A tryptophan sits on an open strand edge of cytoplasmic protein USSDB7A, from Rhodobacterales, beside a patch of aromatic and other greasy side chains. This is the target site for a 90-residue minibinder. Nothing here is measured in a lab: structures and outcomes alike are computed predictions.

Target: MPISGYVKIDDIKGESKRADHEEEIDVHSISWNVAQRSSANLGSGRSRGRAEISDISVRKFTDAASPYLAQAAMQGKSLPEIVIMARKDSGDTHLDYLQFTLTNAAISGFRILPTPSGTEEQLPEEEVSFTAEKIKMKYVTQADDHSAGAEHEFEYDLVAGA

Starting binder: DDEDEVEEEIEQDVSAGADDDEAQDEIVEDFFRRVRYLLGLDAPDADETDFFRRARELRAEGIDATATTSLRISSDGSARLSRILRVRRN

A model of the two together, with the target as the first chain:
Amino acid sequence: MPISGYVKIDDIKGESKRADHEEEIDVHSISWNVAQRSSANLGSGRSRGRAEISDISVRKFTDAASPYLAQAAMQGKSLPEIVIMARKDSGDTHLDYLQFTLTNAAISGFRILPTPSGTEEQLPEEEVSFTAEKIKMKYVTQADDHSAGAEHEFEYDLVAGA
Amino acid sequence: DDEDEVEEEIEQDVSAGADDDEAQDEIVEDFFRRVRYLLGLDAPDADETDFFRRARELRAEGIDATATTSLRISSDGSARLSRILRVRRN
């Protein structure tokens, strides 16, 4: 099933014309890594490592948001909220089924990707990475009639470790 | 001695193609559960217990280890869930 991805940042507008996501930033890939790391050099009293949430990354083609995303990354700009949404499209039915809400966030990386051979007609592809002090993940299952089903969510404060 | 040596790498991947909506949903649900376990919000299932038990054992022996759980979702509807345990000896 095809999906549509969107990133909403209040001060940085994209080119989406989709209902409920107007002027949001269109993205075509969303990825997230969560890691737990230990250190061997903590002396004889070892502490347990806590989970480290790596950046959430999206891939997009160059659009109106690109220069402002790059500027925010270079400036280390603090962004109160970033919302990353994935939407399932099934005919005329649309379900926002996966949402990440990043609170007290920043753009940790902005990278133009190499152009694949045979795709030189496309706008350049970019990868944008985000960090946050708090992350909320919301997941909505889809019922057999394509309507919204059960909702699942958690919220985690990366600074507090809770 | 600054030399890194990867002693053990375990990788488990589950992929769903664009045509398999049920597999795509299962990947997202599985990622959700694994992240909650890593954050200490849920008790582990059997699969997560075995995978991360090895990382904890190595950590207790003073061996550096990193356990990573990753999700990628693409607009063509494909999805991938990966788990990697990487071990380095100092």

The binder's second strand pairs with that edge through backbone hydrogen bonds. Its first helix lies across target Trp32, Val34, Met137, Tyr139 and Phe154, and its second helix approaches target Gln36 and Ser38. Each round makes substitutions in the working design, meaning the best binder so far.

Round 1. Does Asn90Ser loosen the binder's hold on the target?

Prediction: No, the hold is about the same, so Asn90 stays. Neither residue makes steady target contact from the binder's C-terminus. Elsewhere, binder Ala65 loses a hydrogen bond to target Ser38 at no evident cost.

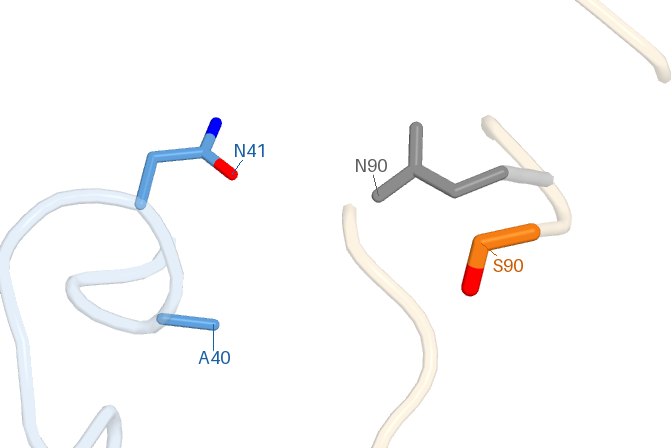
Asn90Ser near target Ala40 and Asn41, with the old side chain gray, the new one orange and target residues blue. Here and below, any dashes link polar atoms that lie close in one sampled model; the text counts only contacts that most of the models share.

Round 2. Is Ile73Met expected to raise affinity?

Prediction: No, affinity falls. On the pairing strand, isoleucine rests against target Ile3 and hydrogen-bonds through its backbone to Ser29 and Ile30. Methionine instead reaches target Leu98 and Phe100 and pairs with Trp32, as the binder shifts and loses contacts with Met1. A branched side chain may help keep the strand in register.

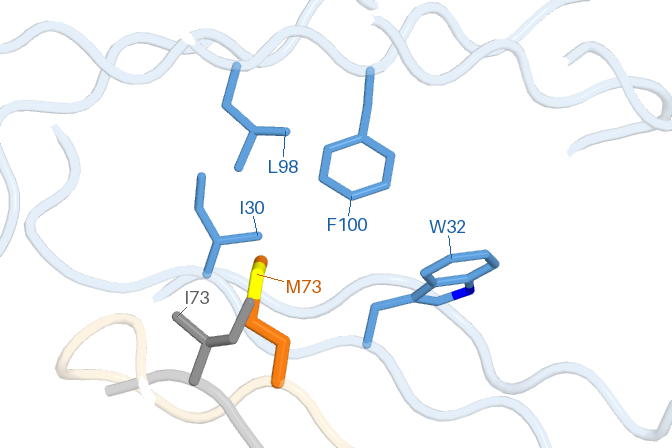
Ile73Met with target Ile30, Trp32, Leu98 and Phe100, the old binder overlaid on the new pose.

Round 3. What does Arg59Gln do to complex formation?

Prediction: Very little, so arginine stays. This second-helix position gives up its hydrogen bond to target Gln36 but still leans on Ser38, which suggests that the bond is dispensable.

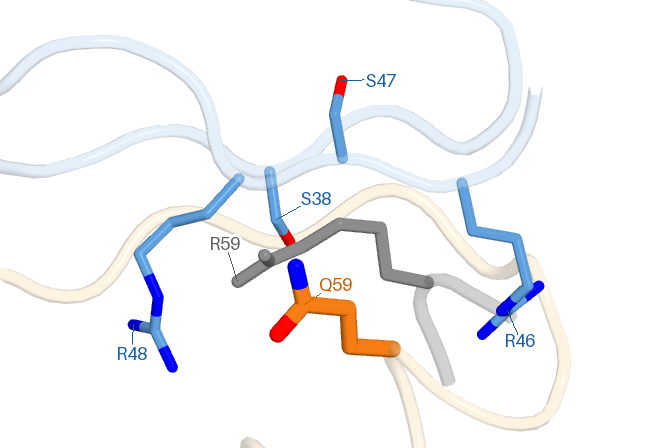
Arg59Gln with target Ser38, Arg46 and Arg48, the old binder overlaid on the new pose.

Round 4. Ser74Arg: keep or toss?

Prediction: Keep; binding improves, and Arg74 joins the working design. From the end of the pairing strand, serine and arginine both merely graze target Ile3, His28 and Ser29, so the contacts do not explain the gain.

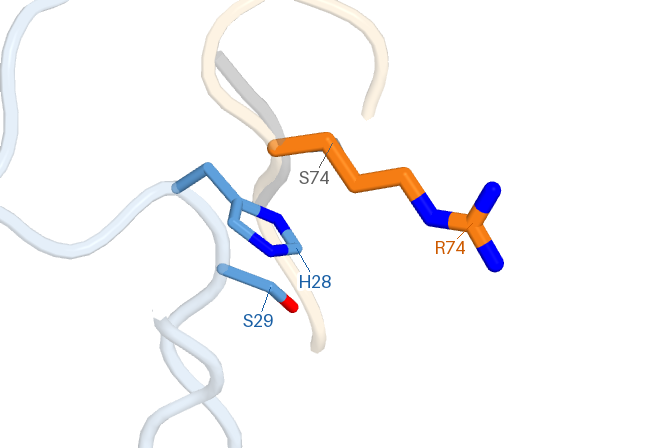
Ser74Arg beside target His28 and Ser29.

Round 5. Following Ala18Tyr, Leu39Val and Ala67Ile, how does the binder compare with the working design?

Prediction: It binds worse. Loop position 18 and strand position 67 keep their backbone bonds to target Met1 and Gln36. On the first helix, Leu39 touches target Ile53, Phe154 and Tyr156, whereas valine reaches only Tyr156. The shorter reach is a plausible cause, though it is not tested alone.

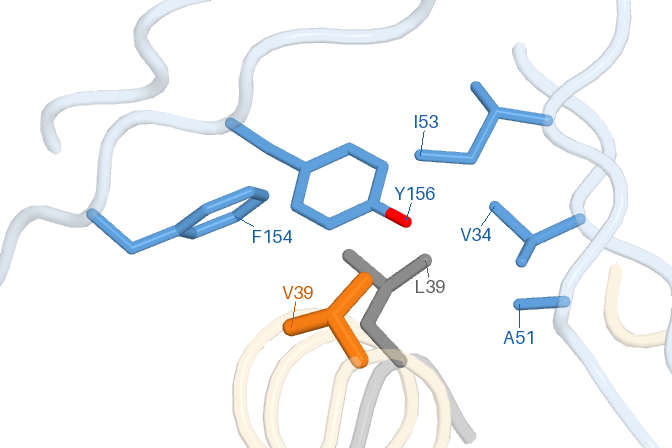
Leu39Val among target Ile53, Phe154 and Tyr156.

Round 6. Do Ala18Val, Val28Leu and Phe31Leu weaken the binder's grip?

Prediction: Yes, greatly, and no reliable complex emerges. In the working design, Ala18 bonds to the backbone of target Met1, while the first helix sets Val28 against target Leu98 and Tyr139, and Phe31 against Trp32 and Met137. Leucine may be the wrong shape for those spaces, but the three effects cannot be separated.

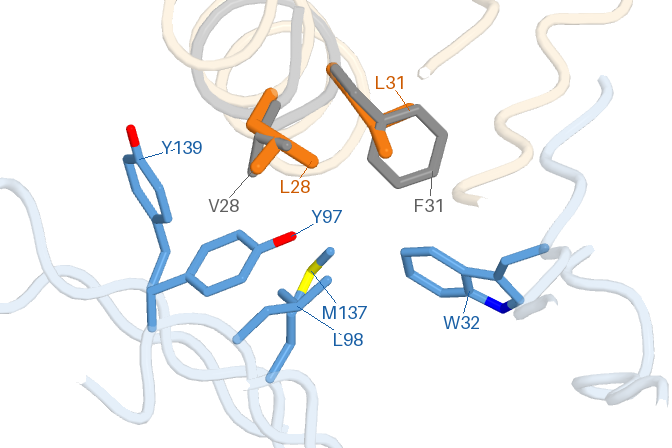
Val28Leu and Phe31Leu with target Trp32, Leu98, Met137 and Tyr139.

Round 7. Does Leu71Lys bring a gain in predicted affinity?

Prediction: No, affinity drops sharply, and the binder's placement becomes uncertain. Leu71 pairs its backbone with target Trp32. Lysine could make the same bond, so the likelier trouble is its charge in greasy surroundings.

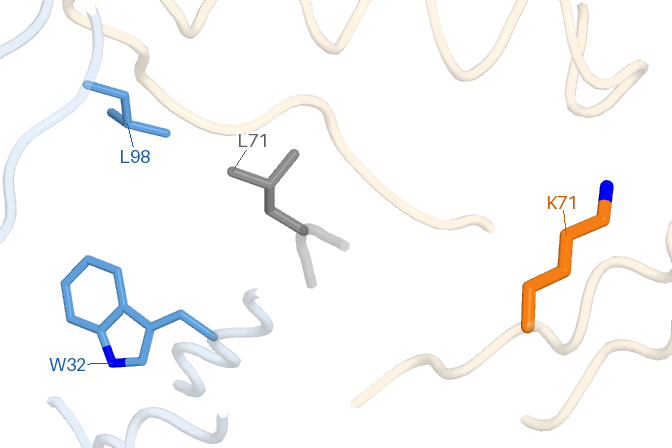
Leu71Lys, overlaid on the working design's pose, near target Trp32 and Leu98.

Round 8. How does Arg72Glu affect complex formation?

Prediction: It is essentially unaffected, and Arg72 remains. Both residues hydrogen-bond to target Ser29 from the pairing strand. Glutamate removes a positive charge near the target's own Arg59, but binder Leu38 and Ile73 lose hydrogen bonds to the target, perhaps cancelling any benefit.

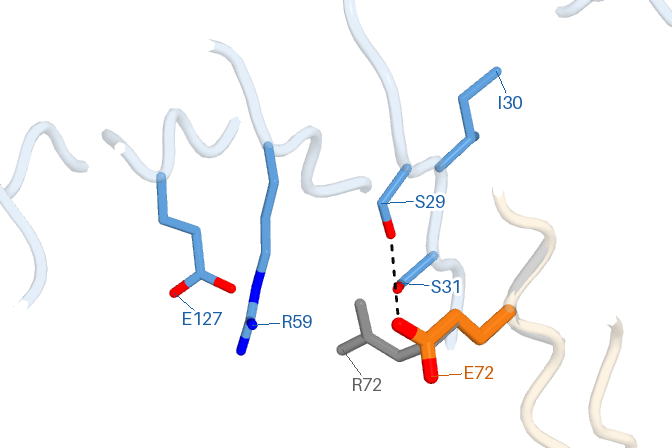
Arg72Glu with target Ser29, Ser31, Arg59 and Glu127.

Round 9. Phe32Met, Leu38Ala and Thr69Gly: keep or toss?

Prediction: Toss; binding is far worse. On the first helix, methionine picks up target Tyr139 but loses the ring's contact with Phe154, and alanine only brushes the target's Val34 and Gln36, which leucine engages. Glycine retains the backbone bond to target Val34 but may loosen the strand. Any of these could contribute.

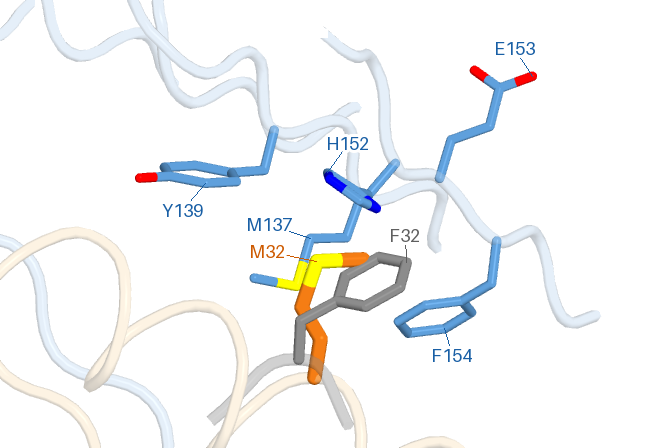
Phe32Met with target Met137, Tyr139, His152 and Phe154.

Round 10. With Gly77Trp, how does the binder measure up to the working design?

Prediction: It binds far worse and has no dependable position on the target. Gly77, in the third strand, skims target Met1, Pro2 and Ile3. There may be no room for a side chain, or the binder may need glycine's backbone flexibility here.

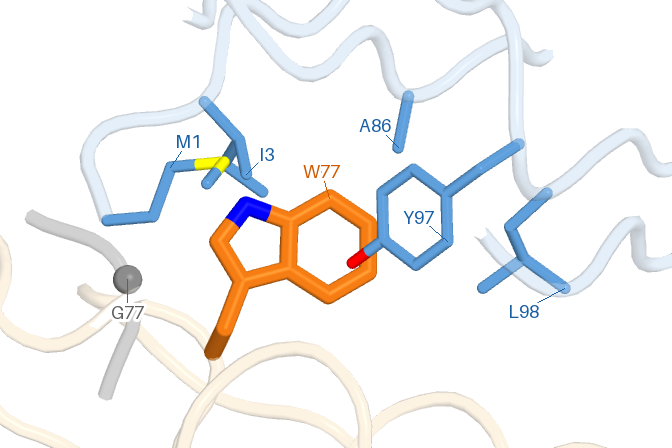
Gly77Trp, overlaid on the working design's pose, with target Met1, Ile3, Tyr97 and Leu98.

Round 11. Do Leu41Ile, Ile73Gln and Asp76Met reduce the binder's hold?

Prediction: Yes, severely, leaving no trustworthy complex to inspect. Beforehand, loop residue Leu41 touches target Phe154, Ile73 nestles against target Ile3 and Ile30, and loop residue Asp76 hardly meets the target. A polar glutamine in that greasy niche is a natural suspect given round 2, but it does not come alone.

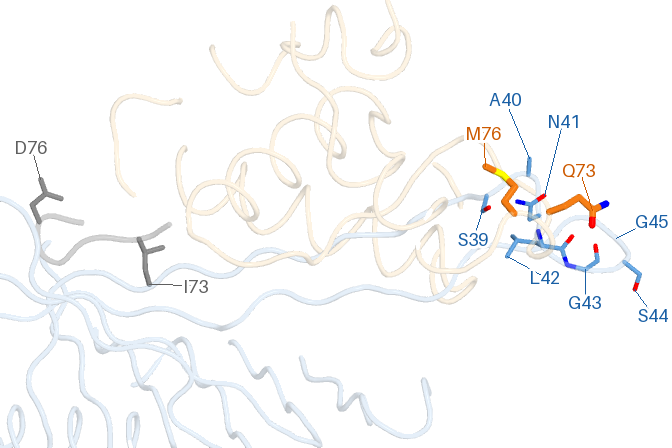
Ile73Gln and Asp76Met, overlaid on the working design's pose, with target Ser39 through Gly45.

Round 12. Is Arg59Glu predicted to be a gain-of-affinity substitution?

Prediction: Yes, affinity improves, and Glu59 is carried forward. In the working design, arginine contacts target Gln36, Ser38 and Arg46 but sits near the like-charged Arg48. Glutamate only skirts the target loop around Ser44 and Ser47. Since neutral glutamine makes no difference in round 3, a negative charge may suit this arginine-rich loop, although no salt bridge appears at this position.

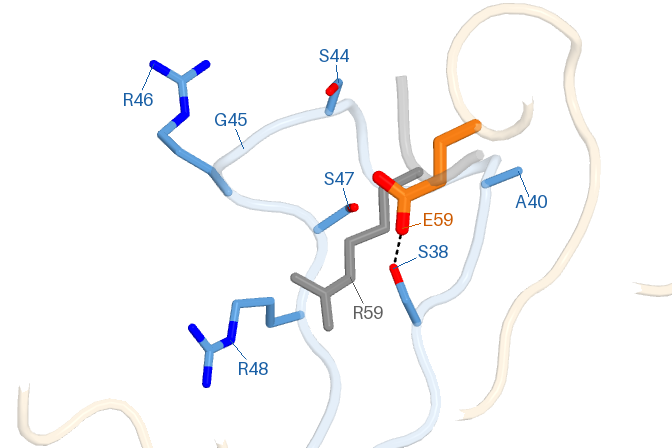
Arg59Glu beside target Ser38, Ser44, Arg46 and Arg48.

Round 13. What should Val35Leu do to complex formation?

Prediction: Complex formation is strongly disfavoured. Both side chains sit on target Trp32, Val34 and Phe154, yet their first-helix neighbours lose contacts: Phe32 with target Glu153, Arg36 with Phe154, and Tyr37 with Arg48. The larger leucine may act as a wedge under the helix.

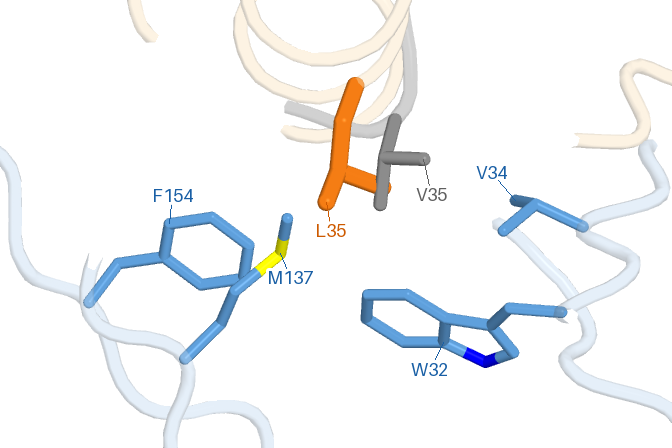
Val35Leu among target Trp32, Val34, Met137 and Phe154.

Round 14. Glu29Arg, Arg34Asp and Ala55Phe: keep or toss?

Prediction: Keep; binding improves, and all three enter the working design. On the first helix, position 29 still touches target Tyr139 but loses its hydrogen bond, and position 34 has no steady contact either way. On the second helix, Phe55 spreads over target Gln36, Arg37 and Ser38, where alanine makes no lasting contact. That added surface may explain the gain, but the credit belongs to the set.

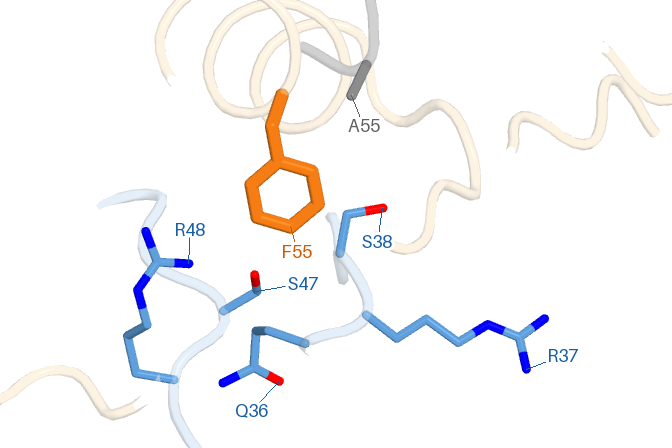
Ala55Phe with target Gln36, Arg37 and Ser38.

Round 15. Following Gly77Ser, where does the binder stand against the working design?

Prediction: It binds worse. Serine itself scarcely touches the target, but binder Ala18 and Asp21 lose their bonds to target Met1, and Asp21 ends up near the like-charged target Asp144. Together with round 10, this suggests that even a small side chain is unwelcome here.

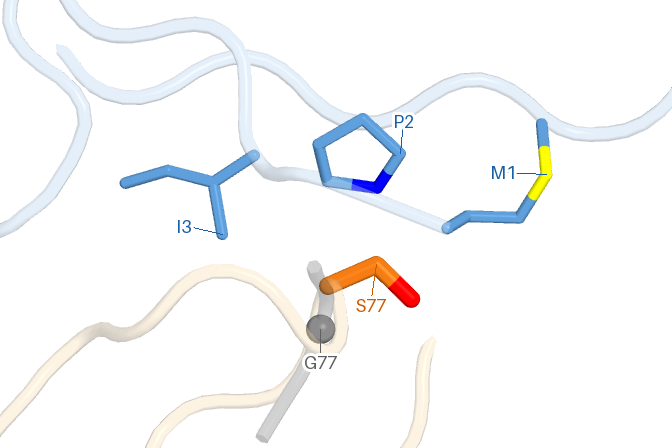
Gly77Ser beside target Met1, Pro2 and Ile3.

Round 16. Do Val28Gly, Leu41Ile and Thr68Phe loosen the hold on the target?

Prediction: Yes, the hold is reduced. Position 41 still meets target Phe154 and Tyr156, and strand position 68 still meets Ala35, but glycine gives up most of valine's contact with target Tyr139. Glycine also tends to destabilise helices, making it a likely but unproven cause.

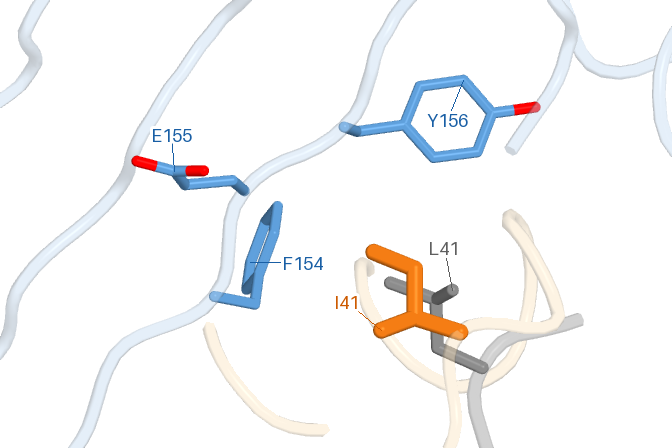
Leu41Ile with target Phe154, Glu155 and Tyr156.

Round 17. Does Phe31Trp increase modelled affinity?

Prediction: No, it reduces it. Tryptophan keeps phenylalanine's contacts with target Trp32 and Met137 and adds Phe100. However, binder Val35 comes off target Trp32 and binder Leu41 off Tyr156, so the bigger ring may unseat the rest of the helix.

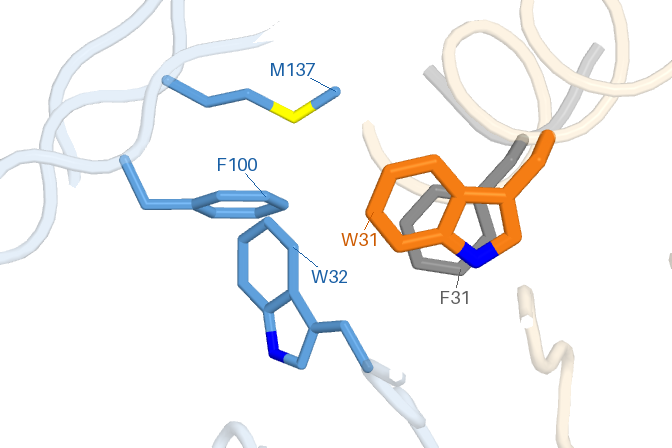
Phe31Trp among target Trp32, Phe100 and Met137.

Round 18. What do Phe32Trp, Glu59Gln and Ser75Tyr mean for complex formation?

Prediction: It is disfavoured. The new tryptophan retains target Met137, His152 and Phe154 but loses Tyr139 and Glu153. Gln59 still touches target Ser38, without the negative charge. Tyr75, in a loop, keeps the backbone bonds to target Ile3 and His28 and now also rests on Ile3. A poorer ring fit or the lost charge could be responsible.

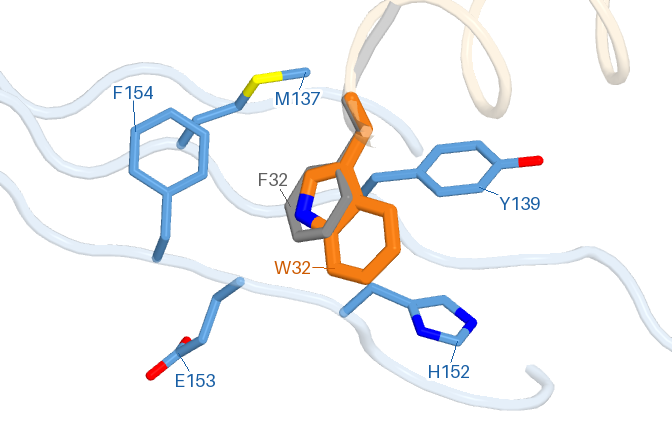
Phe32Trp with target Met137, Tyr139, Glu153 and Phe154.

The best design overall comes from round 14. It carries Glu29Arg, Arg34Asp, Ala55Phe, Arg59Glu and Ser74Arg, and is predicted to bind far better than the start.

Final binder: DDEDEVEEEIEQDVSAGADDDEAQDEIVRDFFRDVRYLLGLDAPDADETDFFRRFRELEAEGIDATATTSLRIRSDGSARLSRILRVRRN

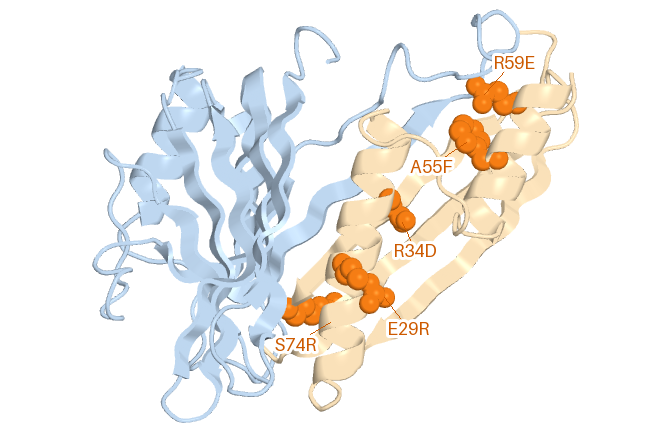
The final complex, with the target pale blue, the binder pale orange and side chains that differ from the start as orange spheres.

What does this target want? The predictions favour a binder that runs along its open edge, with backbone bonds from binder positions 65, 67, 69, 71, 73 and 75. They prefer leucine at 71, branched and greasy isoleucine at 73, and glycine at 77, just beyond the turn.

They also favour a closely fitted helix over the target's Trp32, Met137, Tyr139 and Phe154. Binder Phe31 and Val35 have the clearest support, while the case for Val28, Phe32, Leu38 and Leu39 rests on grouped substitutions. At the rim, the preferences are glutamate at 59 near the target's basic loop, arginine at 74 for reasons unclear, and phenylalanine at 55 in company with Arg29 and Asp34.

The changes to avoid, by these predictions, are extra bulk at binder positions 31 and 35, lysine at 71, methionine at 73 and a side chain at 77. Trimming the helix's greasy face also looks risky. In this series, the computed gains come from the margins of the interface, with the hydrophobic core left intact.